User: A phenylalanine on a strand of the target, a HigB family toxin from a Spirochaetota type II toxin-antitoxin system, faces a 91-residue minibinder. What surrounds it?

Target: MLMNLMNEAKMLKETKRYSAVKKDLDVFRAKLKKCKATCFQEFKEDFPSADQVGNKTIAVCIDIRGNNYRLIIENFYALQRTYFVKFMNHKDYDRKYRS

Starting binder: MRRRSRRAAKRALALVEKLRERPGLVTEELVEEVETHILGILVLPPEQAEEYAGYFRGRADEYADDGDAEDFRESAQVLIEDLRGIVEELR

The predicted pose of the binder on its target:
């Protein structure tokens, strides 16, 4: 019934070089373990900065460390799974996803 | 419906296993074929089948973007294990 981060090792590997956000990502991981969301609206209640991205209804962007970084994930609510997609600063995110 | 679903799951599994083994074979046509087989597993709730198909599409799209074959193989393995479970359950 709780959301499970299926590729946690990938997230840790790709964010390792950003030592300053380690604590923020640990908070994210702890909150996700308690998350019972069955849809985006419920997910946003637990993660208020969450926005849906692009054309994908499952792709979600979360602000990390205020607006400095974007955590991009995909939520599969029927499967109760979350997959890490990418972590980037907001400038790179705006260039890639805002048009 | 059960027999048809098992066949669809086996076809999806075989394709995903092939692509995991050789990620360089991934093409839009093969991704669409995997999606078609997964969506043909009619015993699954529709939203669950759609999530499995979307998961594979997402991993294939990421691989096309970044060329990270290791990440693709690990991600495909997750789906392979789910599909194997479905095939066994439908025996």
């Amino acid at each position: 019934m709780l959301m499970n981060l299926m590729n946690e090792a990938k997230m840790l590997k790709e964010t390792k070089r950003y030592s300053a956000v380690k604590k923020d990502l640990d908070v994210f991981r702890a909150k996700l373990k308690k998350c019972k969301a069955t849809c985006f609206q419920e997910f946003k209640e637990d993660f208020p900065s969450a926005d849906q991205v692009g054309n994908k209804t499952i792709a979600v962007c979360i602000d990390i460390r205020g607006n400095n970084y974007r955590l991009i994930i995909e939520n599969f609510y029927a499967l109760q799974r979350t997959y890490f997609v990418k972590f980037m600063n907001h400038k790179d995110y705006d260039r890639k996803y805002r048009s | 419906m059960r027999r048809r679903s098992r066949r669809a799951a086996k076809r999806a599994l075989a394709l995903v296993e092939k692509l995991r083994e050789r990620p360089g074979l991934v093409t839009e046509e093969l991704v669409e074929e995997v999606e078609t087989h997964i969506l043909g597993i009619l015993v699954l709730p529709p939203e669950q089948a759609e999530e499995y198909a979307g998961y594979f599409r997402g991993r294939a799209d990421e691989y096309a973007d970044d060329g990270d074959a290791e990440d693709f193989r690990e991600s495909a393995q997750v789906l392979i294990e789910d599909l194997r479970g479905i095939v066994e359950e439908l025996r």

Expert: That is F76. The target presents it together with Y83 and the loop of Y77, A78 and L79, flanked by charged residues such as K10, E74 and R81. The binder meets this surface with helices 3 and 4. All structures and binding effects here are computed estimates, plausible but unmeasured. Each mutant is built on the best design so far, the baseline, and compared with it.

User: What does E51K/Y55K do?

Expert: Both positions lie in helix 3. E51 hydrogen-bonds to the target's backbone at Y77, A78 and L79, while Y55 rests against target F76 and Y83. The pair is predicted to be very harmful, leaving no reliable placement for the binder. Lysine probably suits neither the loop backbone nor the aromatic patch, though the effects cannot be separated.

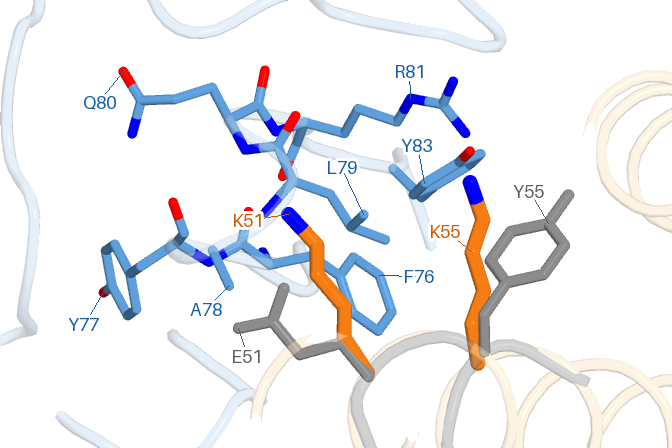
E51K/Y55K overlaid on the baseline pose, with old side chains gray, new ones orange and target residues, including F76, L79 and Y83, blue. Dashes in these pictures mark polar contacts in a single prediction; the description keeps to bonds found in a majority of the models.

User: And Y55V/D82W?

Expert: Besides replacing Y55 on the aromatic patch, this changes D82 in helix 4, which forms a salt bridge with target R81. The modelled interface deteriorates sharply, and the docking becomes uncertain. Valine may be too small, the lost charge pair may matter, or both.

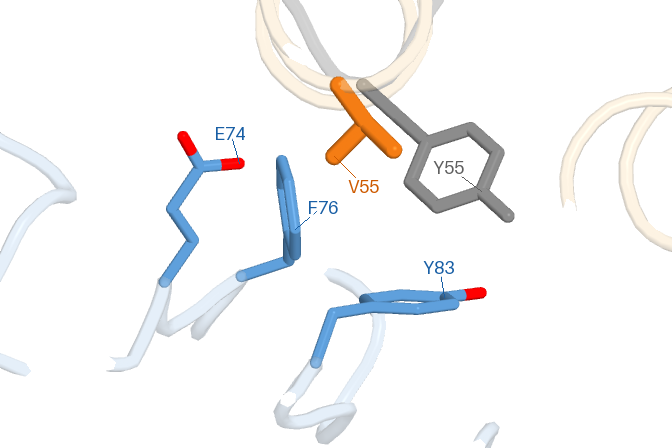
Y55V superimposed on the baseline pose beside target E74, F76 and Y83.

User: What about R59Y?

Expert: R59, in helix 3, forms a salt bridge with target E74. Tyrosine here is predicted to be severely harmful. No dependable arrangement emerges, plausibly because a neutral ring cannot balance the target's acidic side chain.

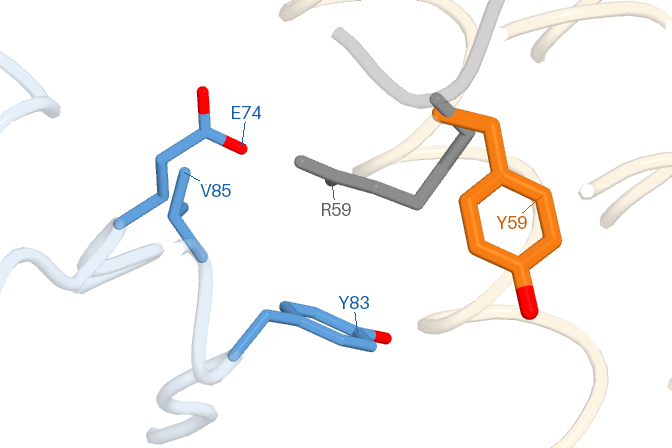
R59Y with target E74, Y83 and V85.

User: How does E51F fare?

Expert: E51 lies against target F76, A78 and L79 as well as bonding to the loop backbone. With phenylalanine, the modelled interface deteriorates greatly and the binder's position is unresolved. The ring offers nonpolar surface but no oxygen to accept hydrogen bonds, which suggests that those bonds matter.

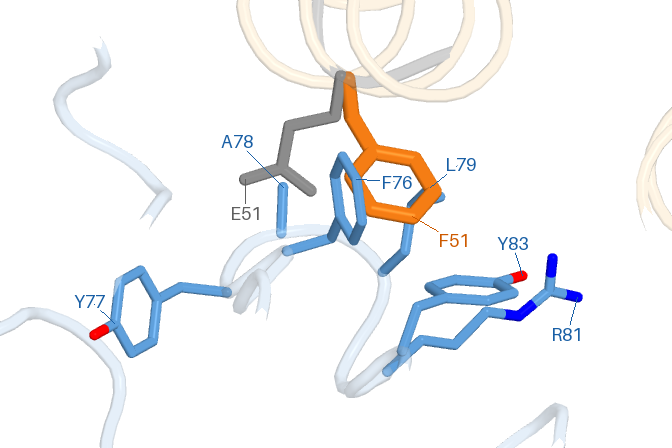
E51F laid onto the baseline pose near target F76, Y77, A78 and L79.

User: What happens with R59D/E62P?

Expert: These helix 3 residues pair by charge, R59 with target E74 and E62 with target K10. The combination is predicted to be very harmful, yielding no trustworthy complex. Aspartate could repel E74, and proline could distort the helix.

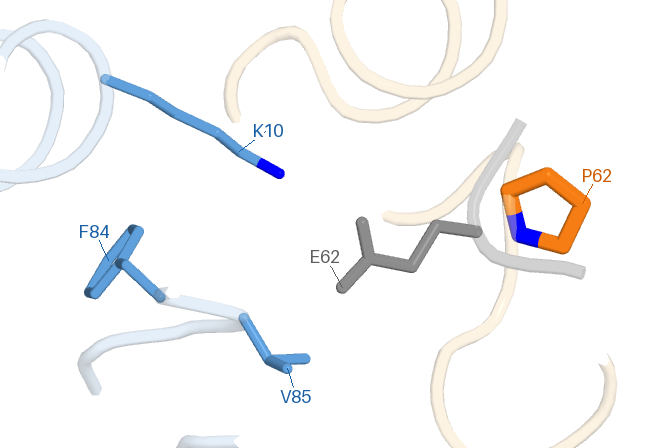
E62P placed on the baseline pose with target K10, F84 and V85.

User: And R59L?

Expert: Leucine replaces the arginine paired with target E74. The modelled interface deteriorates, though less than with tyrosine. L59 leans on target Y83, as does binder E62, and salt bridges appear from binder D61 to target K56 and binder D66 to target K10. These apparently fall short of replacing the E74 pairing.

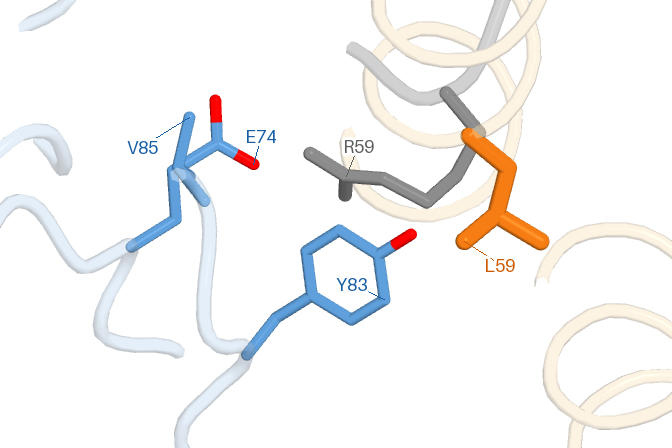
R59L beside target E74, Y83 and V85.

User: What comes of E51K/D82S?

Expert: E51 holds the target's loop backbone, and D82 pairs with target R81. Changing both is predicted to be highly harmful, and the binder finds no clear seat. Either loss could be responsible, since lysine cannot accept the hydrogen bonds and serine has no charge.

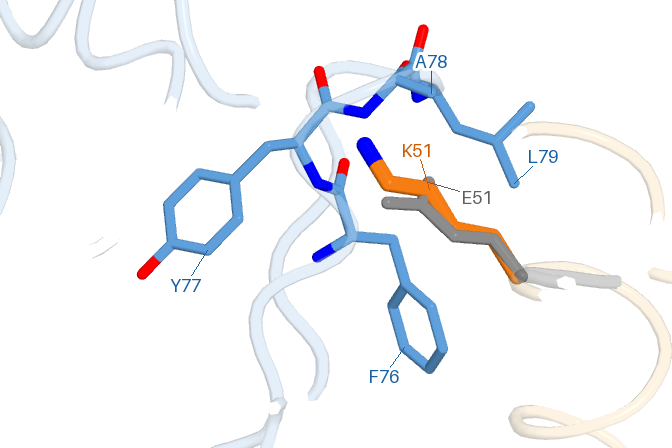
E51K overlaid on the baseline pose at target F76, Y77, A78 and L79.

User: What about D71W?

Expert: D71, in helix 4, lies against target K10 and forms a salt bridge with it. The modelled interface deteriorates drastically, leaving the new contacts uncertain. Tryptophan removes the charge and may be too bulky for this spot.

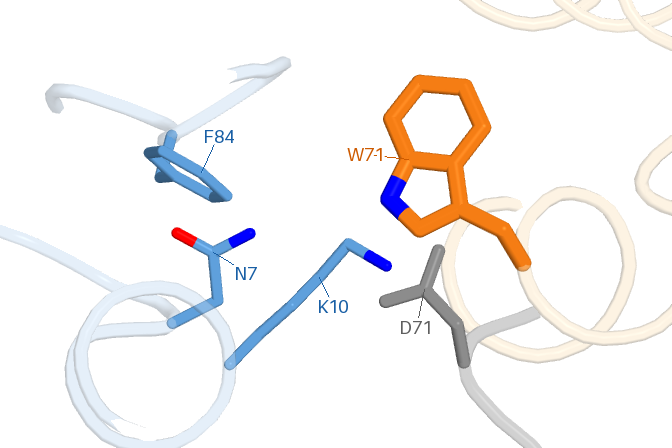
D71W with target N7, K10 and F84.

User: How does Y55I/D71H fare?

Expert: Y55 covers target F76 and Y83, and D71 pairs with target K10. This mutant is predicted to be helpful and becomes the baseline. I55 touches both rings, while H71 stays against K10 without a salt bridge. Binder D66 now pairs with K10, despite approaching the like-charged target E14. Isoleucine may fit the aromatic patch more neatly, but this comparison alone cannot credit either mutation.

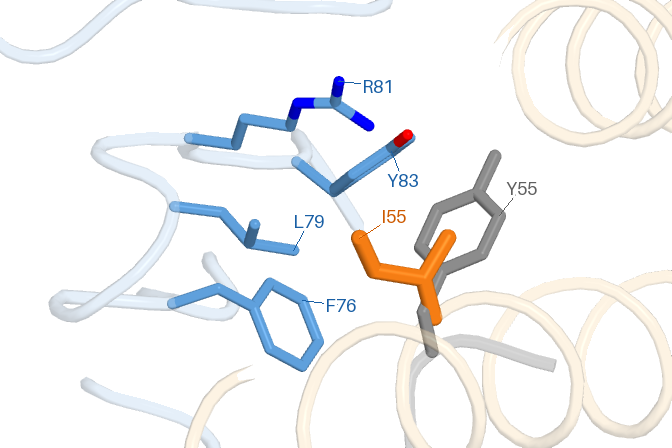
Y55I among target F76, L79, R81 and Y83.

User: From that baseline, what does H71T/D82W do?

Expert: H71 touches target K10, and D82 still pairs with target R81. The modelled interface deteriorates severely, with no convincing binding geometry. D82W again accompanies a large decline, which may reflect the lost salt bridge, but threonine could contribute too.

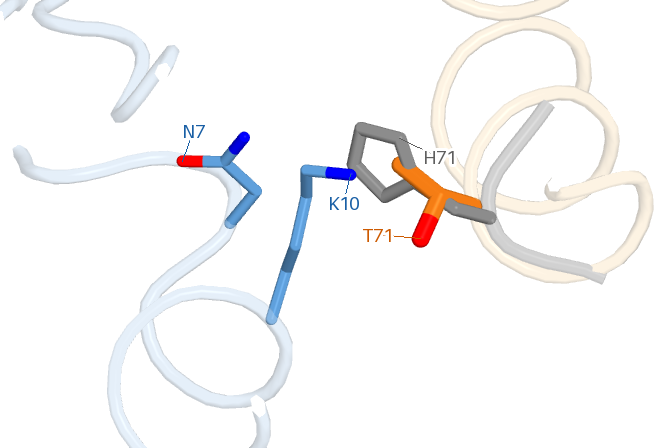
H71T superimposed on the baseline pose near target N7 and K10.

User: And Y52M/D82T?

Expert: Y52, in helix 3, rests on target L79, while D82 is the partner of target R81. Together the mutations are predicted to be very harmful, and the binder's location becomes doubtful. Threonine cannot supply the charge, and flexible methionine may cover L79 less well than a ring does.

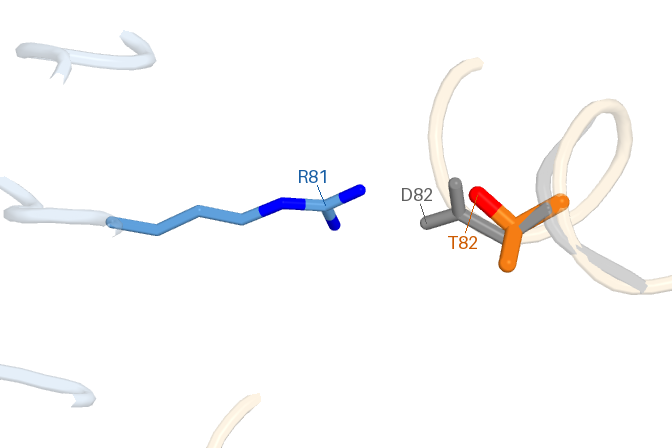
D82T laid onto the baseline pose opposite target R81.

User: What happens with E51N?

Expert: E51 nestles against target F76 through L79, hydrogen-bonding to the loop backbone. With asparagine, the modelled interface deteriorates greatly and no definite placement remains. An amide can accept hydrogen bonds, so the result suggests that the loop prefers a charged carboxylate.

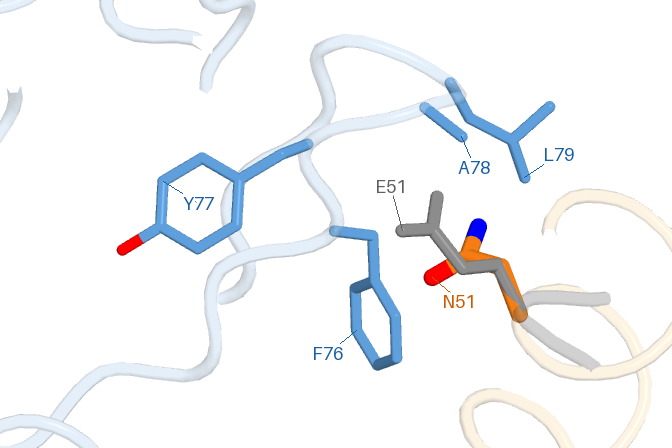
E51N placed on the baseline pose beside target F76, Y77, A78 and L79.

User: What about R59Y/E62I?

Expert: In this baseline R59 pairs with target E74 and also lies on Y83, whereas E62 only grazes target K10, F84 and V85. The mutant is predicted to be severely harmful, and its docking is unsettled. R59Y alone does comparable damage in the starting design, so it may be sufficient here.

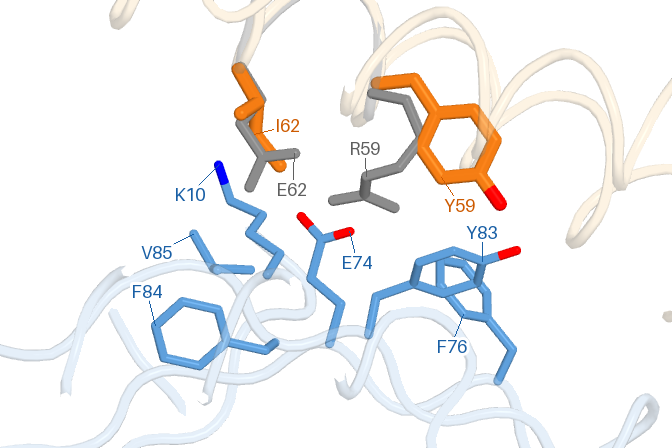
R59Y/E62I overlaid on the baseline pose near target K10, E74, Y83 and V85.

User: How does V78F fare?

Expert: V78, in helix 4, just brushes target M6 and R81. The modelled interface deteriorates sharply. F78 reaches target M6 and Y83, and binder Q48 gains contact with target A78, but binder D66 loses both its bridge to target K10 and its proximity to E14. The ring may shift the binder, though these contacts do not clearly explain so large a decline.

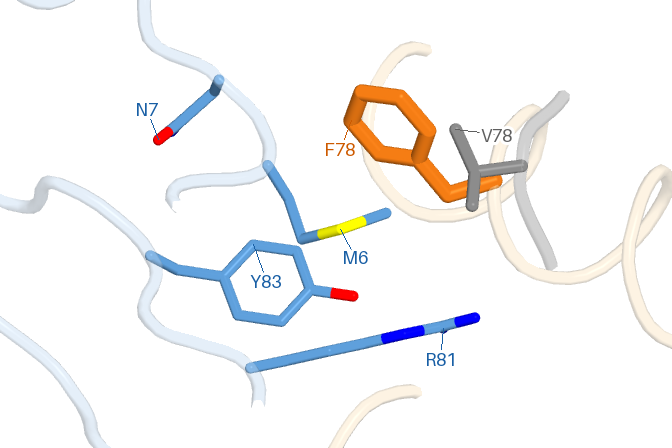
V78F with target M6, N7, R81 and Y83.

User: And E51D?

Expert: This shortens the glutamate bonded to the target's loop backbone by one carbon. The modelled interface improves, and E51D joins the baseline. D51 keeps the hydrogen bonds to target Y77, A78 and L79, although it no longer presses against Y77. The shorter side chain probably holds the same carboxylate in place with less flexibility to give up.

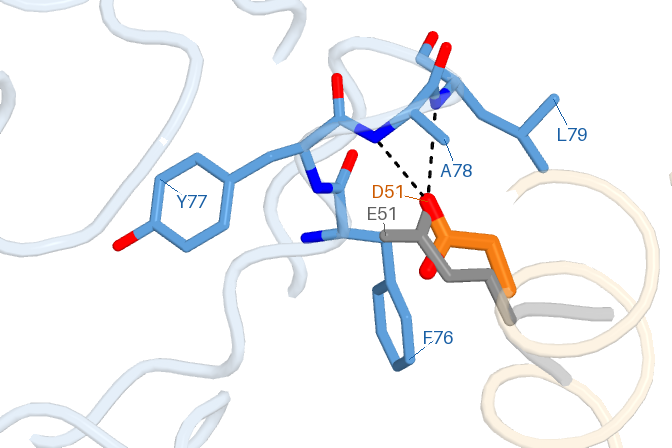
E51D beside target F76, Y77, A78 and L79.

User: What does Q48G/D66E do?

Expert: Both sit in helix 3, Q48 against target L79 and D66 paired with target K10 near E14. The pair is predicted to be highly harmful, with no credible bound arrangement. Glycine removes a side chain and may loosen the helix, while the longer acid could sit awkwardly between K10 and E14.

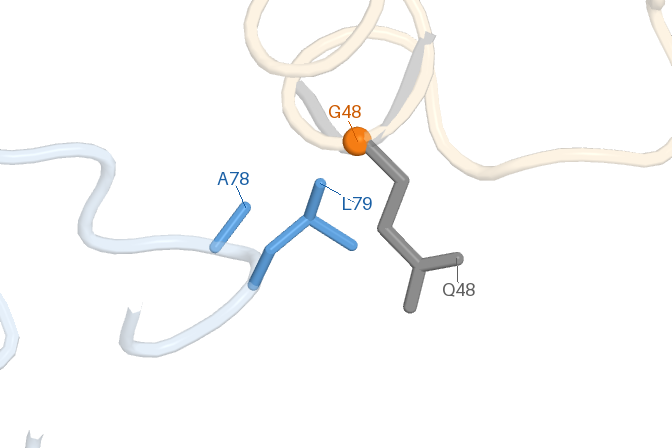
Q48G superimposed on the baseline pose near target A78 and L79.

User: What about Y52R/I55L?

Expert: Y52 contacts target L79, and I55 contacts target F76 and Y83. The modelled interface deteriorates drastically, and the binder cannot be placed with assurance. Arginine brings charge to a nonpolar contact, and leucine branches differently from isoleucine, so either might spoil the fit.

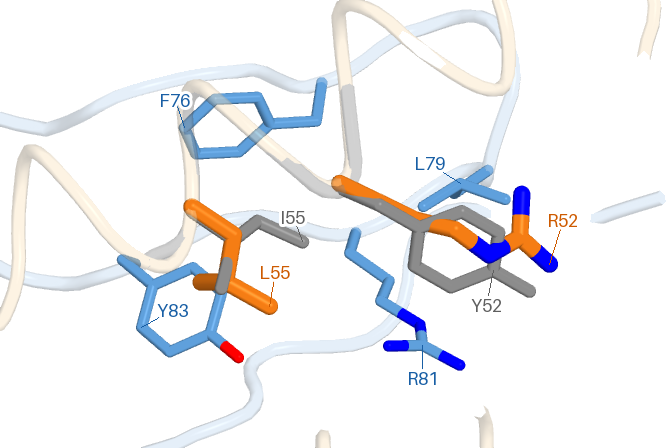
Y52R/I55L laid onto the baseline pose with target F76, L79, R81 and Y83.

User: And R59W?

Expert: R59 bridges to target E74 while lying along Y83. Tryptophan is predicted to be very harmful. W59 keeps the Y83 contact without the bridge, and binder H71 gains a hydrogen bond to target K10. However, binder D51 loses its bond to target Y77, and binder D66 its pairing with K10. The missing charge probably hurts, as with the other replacements here, and the bulk may disturb contacts along the helix.

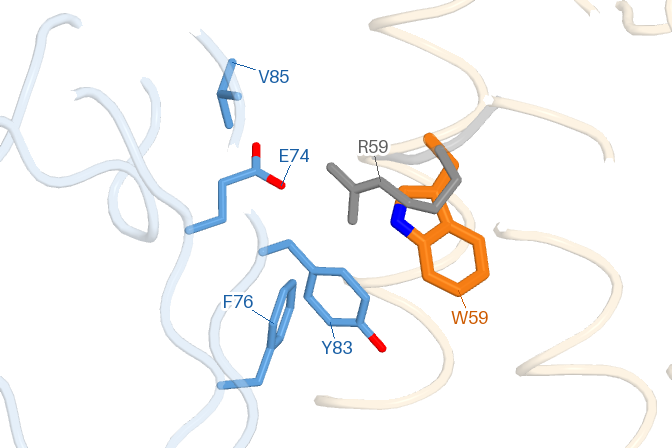
R59W among target E74, F76, Y83 and V85.

User: What happens with H71D?

Expert: H71 rests against target N7 and K10. Restoring the starting aspartate is predicted to be helpful, and the mutation is kept. D71 hydrogen-bonds to N7 and still touches K10. Binder D61 pairs with target K56, while binder E62 trades its bridge to target K10 for one to K86 and touches V85. A small acid probably suits this lysine-rich edge, and the benefit may be spread across these contacts.

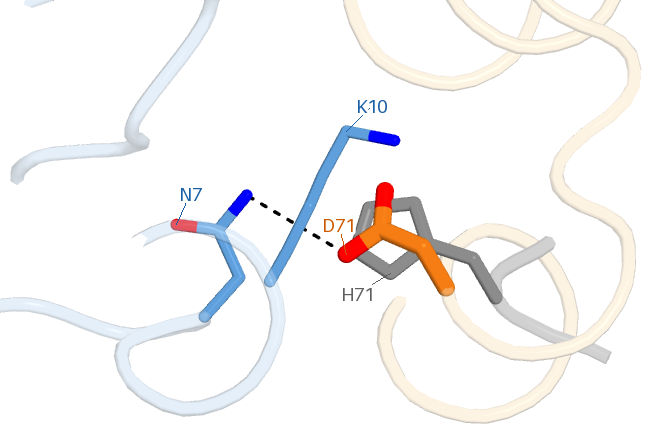
H71D with target N7 and K10.

User: Which design comes out best overall?

Expert: The best is the starting binder with E51D/Y55I: MRRRSRRAAKRALALVEKLRERPGLVTEELVEEVETHILGILVLPPEQAEDYAGIFRGRADEYADDGDAEDFRESAQVLIEDLRGIVEELR

Its modelled interface improves greatly over the start and is predicted with confidence. Since position 71 is back to aspartate, the earlier gain from Y55I/D71H probably comes from the isoleucine.

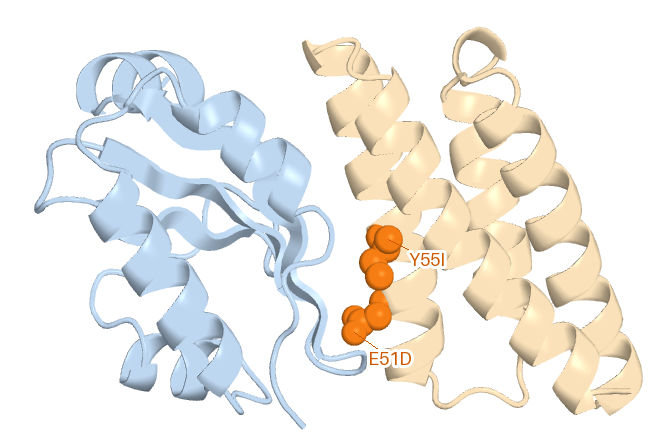
The whole final complex, with the target pale blue, the binder pale orange and side chains that differ from the start as orange spheres.

User: What does this target want from a binder?

Expert: The predictions favor a helix with a carboxylate at 51, preferably aspartate, bonded to the backbone of target Y77, A78 and L79. They favor isoleucine at 55 against target F76 and Y83, and arginine at 59 reaching target E74. Binder Q48 and Y52 cover target L79, though their individual importance is not isolated.

Around that core, the predictions favor acids facing the target's basic residues. In the final model, binder D61 meets target K56, binder E62, D65 and D66 meet target K86, and binder D66 and D68 meet target K10, with D68 also reaching K13. Aspartate is preferred at 71, beside target N7 and K10. Binder D82 seems worth keeping opposite target R81, although it only changes alongside other mutations.

The predictions argue against removing the acid at 51, replacing the arginine at 59, or putting large aromatic rings at 51, 59, 71 or 78. On this surface they favor matched charge and closely fitting side chains over added bulk.